Student: A phenylalanine on one of the target's helices catches my eye. The target is a DUF4390 domain-containing protein from Gemmatimonadota, possibly just one domain of it: MRLAVLLGALLAGRLGGQERPALRVDLGGTDPPEALVSVRDLLSEQRFLQALESGFPLYVEYQVTLRRTGSWRDRTVGQPVVWEYVVLLDPVRERFTVETPDGTESLPDRGALRPRLAQVYRVPLDPGAPGEYYYAGEVTARTLSDQDVDETFAWLKGQSGRPGLLDRIARRVLVEVAPLPRLKLSARSAMFVWR

The binder is a nanobody, starting as: DVQLVESGGGSVQAGGSLRLSCAASGKTSSIAAMGWFRQAPGKEREGVAAGVTFNGRTYYADSVKGRFTVSLDNAENTVYLQMNSLKPEDTALYYCAAMTLAKLFRGGRGNFDYWGQGTQVTVSS

With both chains numbered sequentially, that residue is Phe153. What surrounds it?

Tutor: The binder's Ala33, Ala50, Val52, Tyr59, Met99 and Phe112. CDR2 lies along that helix, and CDR3 also reaches the target's strands. Every structure and binding effect here is a prediction, since none of these binders has been made or tested.

Student: The first step pairs V52L and R57L in CDR2. What happens?

Tutor: The modelled interface deteriorates. Leu52 keeps valine's contacts with the target's Val149 and Phe153, but Leu57 gives up arginine's salt bridges to Asp146 and Asp150. The binder's Asn55 also loses its hydrogen bond to Asp146. Neither edit can be blamed individually, and the start remains the working design.

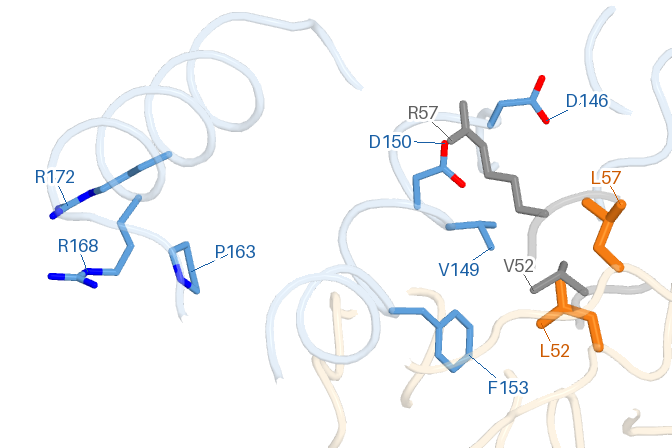
V52L and R57L near the target's Asp146, Val149, Asp150 and Phe153, with old side chains gray, new ones orange and target residues blue. Only one of the repeated predictions is pictured each time, with dashes for its possible hydrogen bonds; some don't hold up in repeat predictions, and the text doesn't count them.

Student: And R57Q alone?

Tutor: Predicted affinity is about unchanged, so the working design stays. Gln57 makes no steady contact with the target, which suggests the salt bridges are dispensable, perhaps because water competes well for exposed charges. Their loss alone therefore hardly explains the previous step.

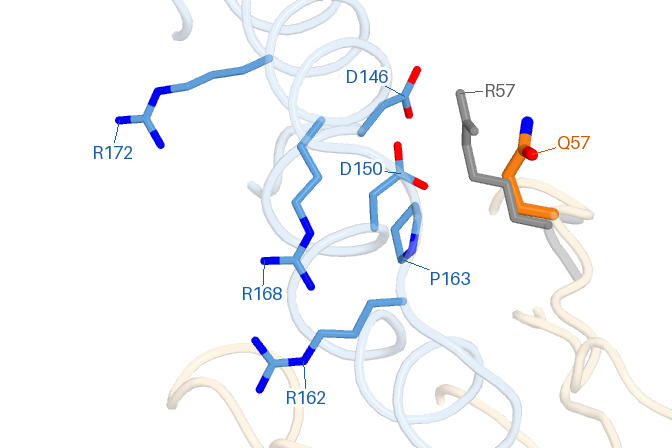
R57Q near the target's Asp146 and Asp150.

Student: What about a ring, with V52Y?

Tutor: It scores level with the working design and is not kept. Tyr52 still touches the target's Val149 and Phe153, adding hydrogen bonds to Thr152 and the Val149 backbone. However, the pose shifts and the binder's Asn55 lets go of Asp146, so gains and losses may cancel.

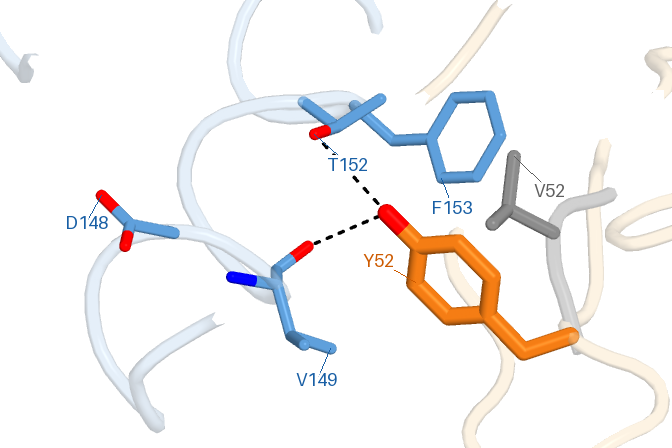
V52Y beside the target's Val149, Thr152 and Phe153.

Student: What does G110P do in CDR3?

Tutor: Predicted binding hardly moves. Glycine only grazes the target's Thr152 and Trp155, whereas proline rests against them. The closer fit brings no evident benefit, so glycine stays.

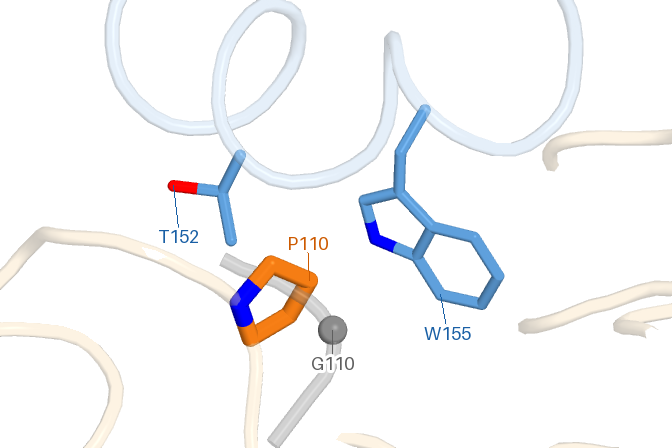
G110P by the target's Thr152 and Trp155, with the old binder overlaid on the new pose.

Student: Also in CDR3, how does F105V fare?

Tutor: The modelled interface holds steady. Phenylalanine spans the target's Pro57, Tyr59, Val86, Arg142, Thr143 and Leu144, with a backbone hydrogen bond to Arg142. Valine retains only Tyr59, Val86 and Leu144. A smaller hydrophobe apparently suffices, though it is not adopted.

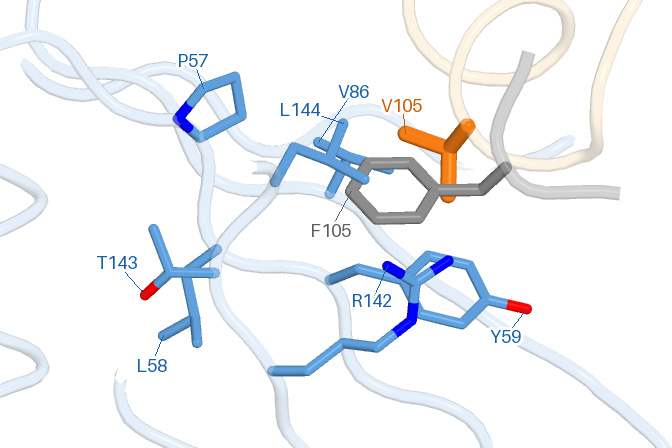
F105V among the target's Pro57, Tyr59, Val86, Arg142 and Leu144.

Student: Suppose F54H in CDR2 comes with F112P in CDR3?

Tutor: The pair is predicted to impair binding and is dropped. Phe54 normally lies against the target's Pro57, Leu88 and Val149, and Phe112 against Phe153. Both nonpolar contacts could matter, but the variant cannot be placed reliably, so the cause is uncertain.

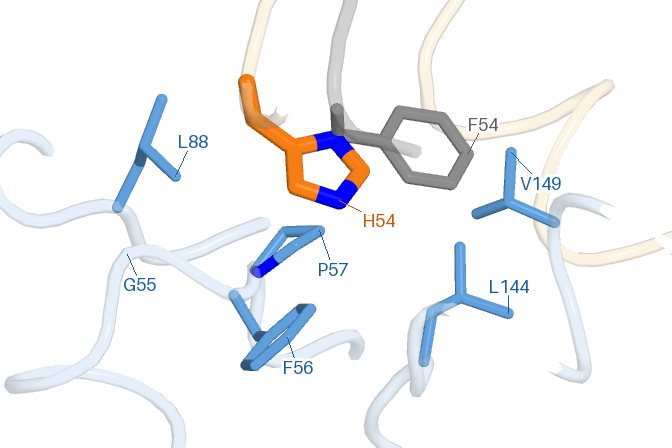
F54H near the target's Pro57, Leu88 and Val149.

Student: How about Y59Q in CDR2 with R109G in CDR3?

Tutor: Predicted affinity stays much the same. The binder's Tyr59 touches the target's Val149, Asp150 and Phe153 and hydrogen-bonds to Asp150; glutamine keeps only Phe153. Position 109 just brushes Thr152 and Trp155 either way. Neither edit goes forward.

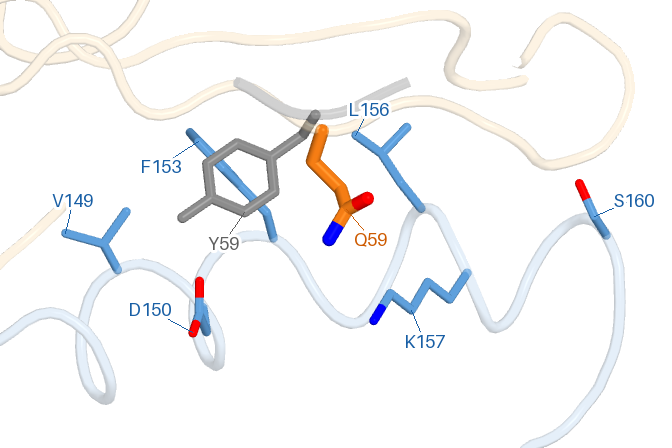
Y59Q beside the target's Val149, Asp150 and Phe153.

Student: What comes of T100S and R106K, both in CDR3?

Tutor: Together they are predicted to stabilize the complex, and both enter the working design. Binder position 100 has no steady target contact before or after, and Lys106 repeats arginine's salt bridge to the target's Glu84. The contacts don't explain the gain, and neither edit can take sole credit.

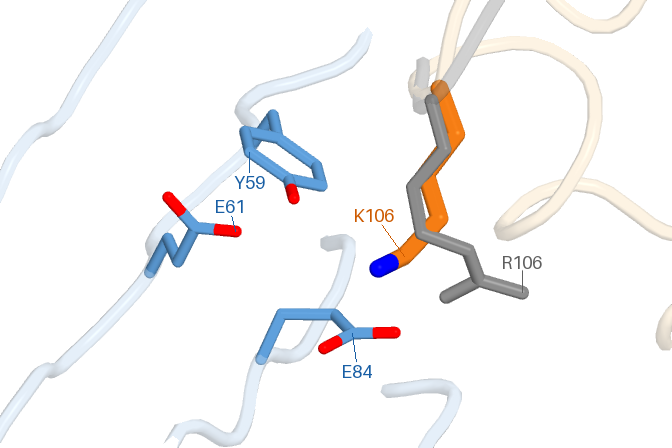
R106K near the target's Tyr59, Glu61 and Glu84.

Student: On that design, what does Y59L do?

Tutor: Predicted affinity decreases, so tyrosine stays. Leucine still meets the target's Phe153 but loses the contact and hydrogen bond with Asp150, while the binder's Val52 leaves Val149. The glutamine variant also lacked that bond without a net cost, so this spot may simply prefer a polar tip, although R109G clouds the comparison.

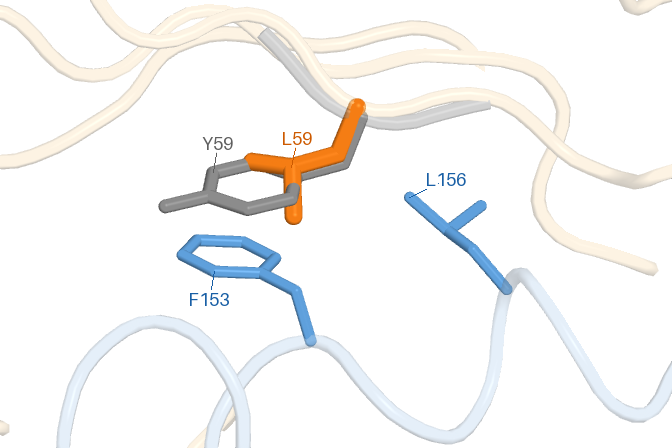
Y59L near the target's Phe153 and Leu156, with the old binder overlaid on the new pose.

Student: And A50G in CDR2?

Tutor: It scores below the working design and is discarded. Alanine's methyl sits against the target's Phe153, which glycine scarcely reaches. The binder's Met99 and Phe112 lose that ring too, suggesting that one methyl helps organize the whole cluster.

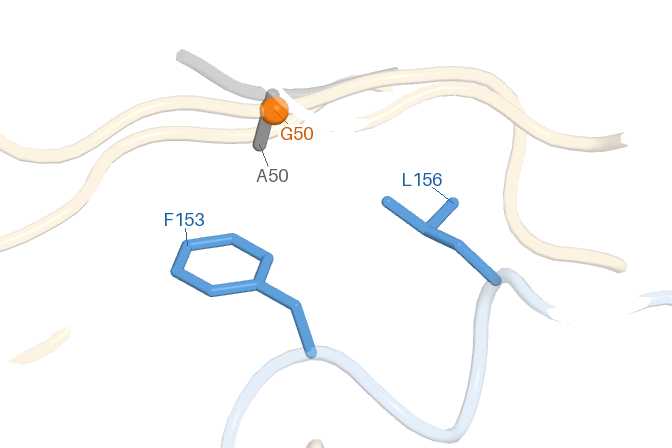
A50G beside the target's Phe153 and Leu156.

Student: What if we introduce a charge with F105D?

Tutor: That is predicted to destabilize the complex, so phenylalanine remains. Aspartate forms a salt bridge with the target's Arg142 but loses Pro57, Thr143 and the backbone hydrogen bond. The binder's Lys106 also ends up near Arg142, positive against positive. Since valine is tolerated, the likelier problem is putting charge on a largely nonpolar patch.

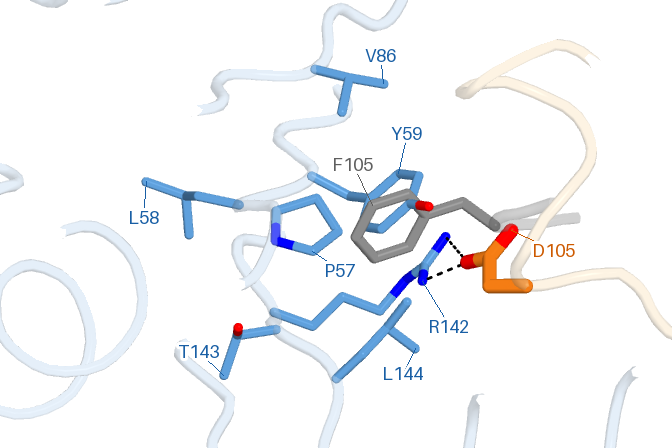
F105D among the target's Tyr59, Arg142 and Leu144.

Student: Staying in CDR3, what about L104E with G107A?

Tutor: The modelled interface deteriorates, and both are left behind. Leu104 rests on the target's Leu144 and Thr152, whereas glutamate finds no lasting partner. Ala107 gains a contact with Glu151, but the pose shifts and the binder's Phe105 leaves the target's Pro57 and Tyr59. Either edit could contribute.

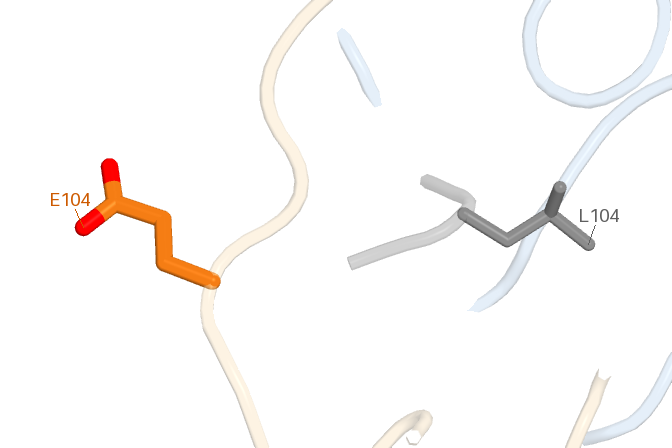
L104E, with the old binder overlaid on the new pose and no target residue close enough to draw.

Student: In CDR1, how do S29N and A33L fare together?

Tutor: Predicted affinity decreases sharply, and the pair is rejected. Ser29 only skims the target's Thr104, while Ala33 touches Phe153. Leucine might crowd that ring, but without a trustworthy pose this is conjecture, and asparagine may share the blame.

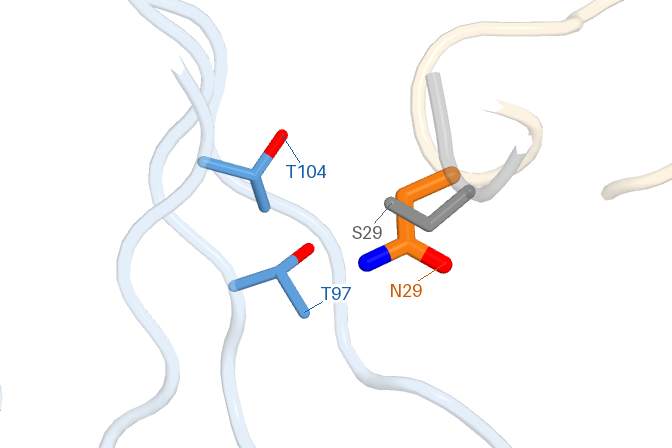
S29N near the target's Thr97 and Thr104.

Student: What does L101W do in CDR3?

Tutor: It is predicted to improve binding and joins the working design. Leucine here touches only the target's Val86; tryptophan covers Pro57, Tyr59, Val86 and Leu88, probably burying more nonpolar surface. In CDR1, Lys27 now meets the target's Pro101, and Ser29 hydrogen-bonds to the backbone of the target's Thr100 and Gly103. The gain comes even though the binder's Ala33 leaves Phe153 and Lys106 loses its salt bridge to Glu84.

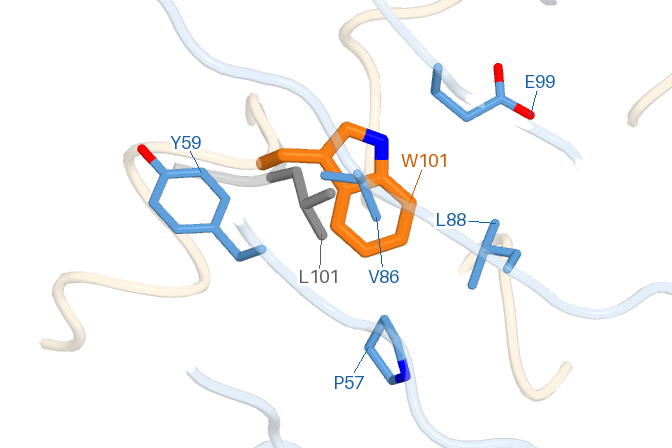
L101W against the target's Pro57, Tyr59, Val86 and Leu88, with the old binder overlaid on the new pose.

Student: And S29K from there?

Tutor: The edit scores below the working design, so serine stays. Lysine still touches the target's Gly103 but forfeits the backbone hydrogen bonds, and the binder's Trp101 slips off Leu88. A short hydroxyl side chain seems better suited to this target loop.

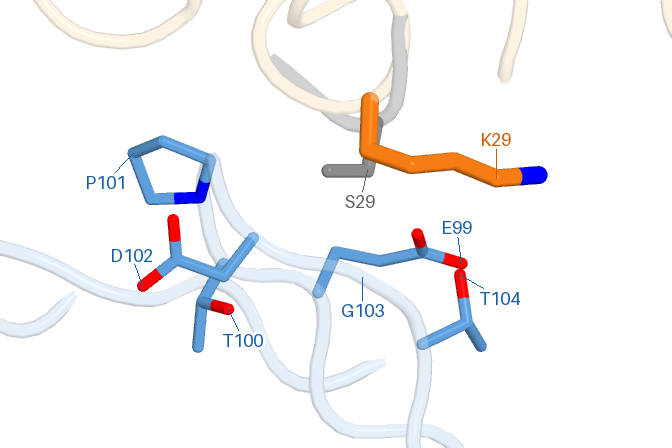
S29K beside the target's Thr100, Pro101 and Gly103.

Student: What about L104M, one hydrophobe for another?

Tutor: It is predicted to impair binding and is set aside. Methionine keeps the target's Leu144 but trades Thr152 for Phe153, and the binder's Ser29 loses its bond to Gly103. Leucine's branched shape may matter as well as its oiliness.

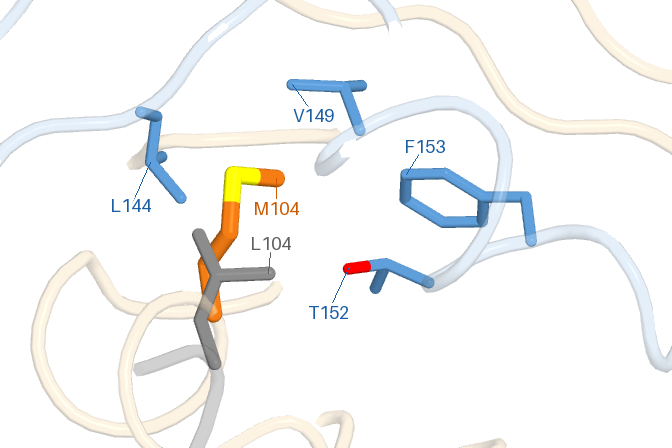
L104M among the target's Leu144, Thr152 and Phe153.

Student: How does F112K turn out?

Tutor: The modelled interface deteriorates severely, so phenylalanine stays. Lysine makes no steady contact where the ring meets the target's Phe153. The pose shifts, the binder's Met99 also leaves Phe153, and hydrogen bonds to Asp146 and Gln159 vanish. A charged side chain appears ill-suited to this hydrophobic cluster.

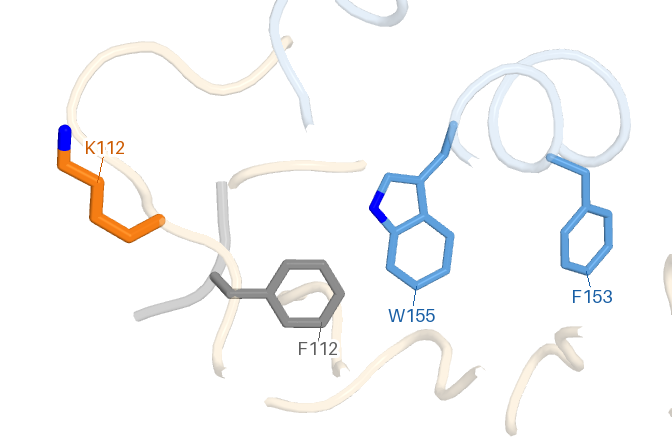
F112K near the target's Phe153 and Trp155.

Student: And K27R with L104A?

Tutor: They are predicted to destabilize the complex greatly, and neither is kept. Arg27 gains a salt bridge to the target's Glu99 and hydrogen bonds to the backbone of Thr100, Pro101 and Gly103, while the binder's Ser29 loses its own bonds there. Ala104 no longer holds Leu144 or Thr152. Losing leucine is a plausible cause, given the other variants at 104, but this pair does not isolate it.

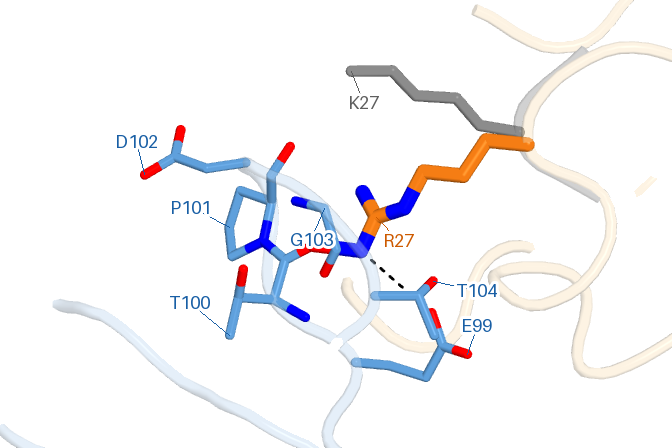
K27R by the target's Glu99, Thr100, Pro101 and Gly103, with the old binder overlaid on the new pose.

Student: Which design is best overall?

Tutor: The one carrying T100S, R106K and L101W. It scores far above the start, with moderate confidence in its predicted interface: DVQLVESGGGSVQAGGSLRLSCAASGKTSSIAAMGWFRQAPGKEREGVAAGVTFNGRTYYADSVKGRFTVSLDNAENTVYLQMNSLKPEDTALYYCAAMSWAKLFKGGRGNFDYWGQGTQVTVSS

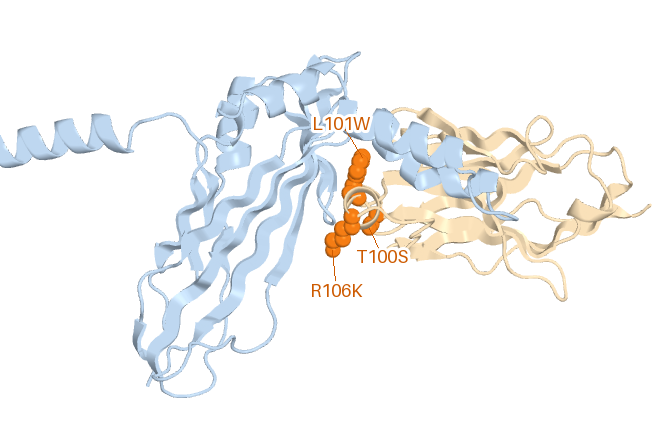
The final complex, with the target pale blue, the binder pale orange and side chains that differ from the start as orange spheres.

Student: So what does this target want from a binder?

Tutor: The predictions favor nonpolar cover for two patches. Around the target's Phe153, they favor the binder's small Ala50 and aromatic Phe112, with Leu104 against Leu144 and Thr152. Over the target's Pro57, Tyr59, Val86 and Leu88, they favor a broad tryptophan at binder position 101, beside a hydrophobe at 105, where phenylalanine or valine serves.

For polar contacts, they favor the binder's Ser29 against the target's loop backbone and Tyr59 near Asp150. Ser100 and Lys106 are supported only as a pair, and Phe54 and Ala33 only by paired replacements.

They argue against lysine at binder positions 29 or 112, aspartate at 105, glycine at 50, leucine at 59 and replacing Leu104. Salt bridges look less valuable than a close nonpolar fit, and are not worth gaining at its expense.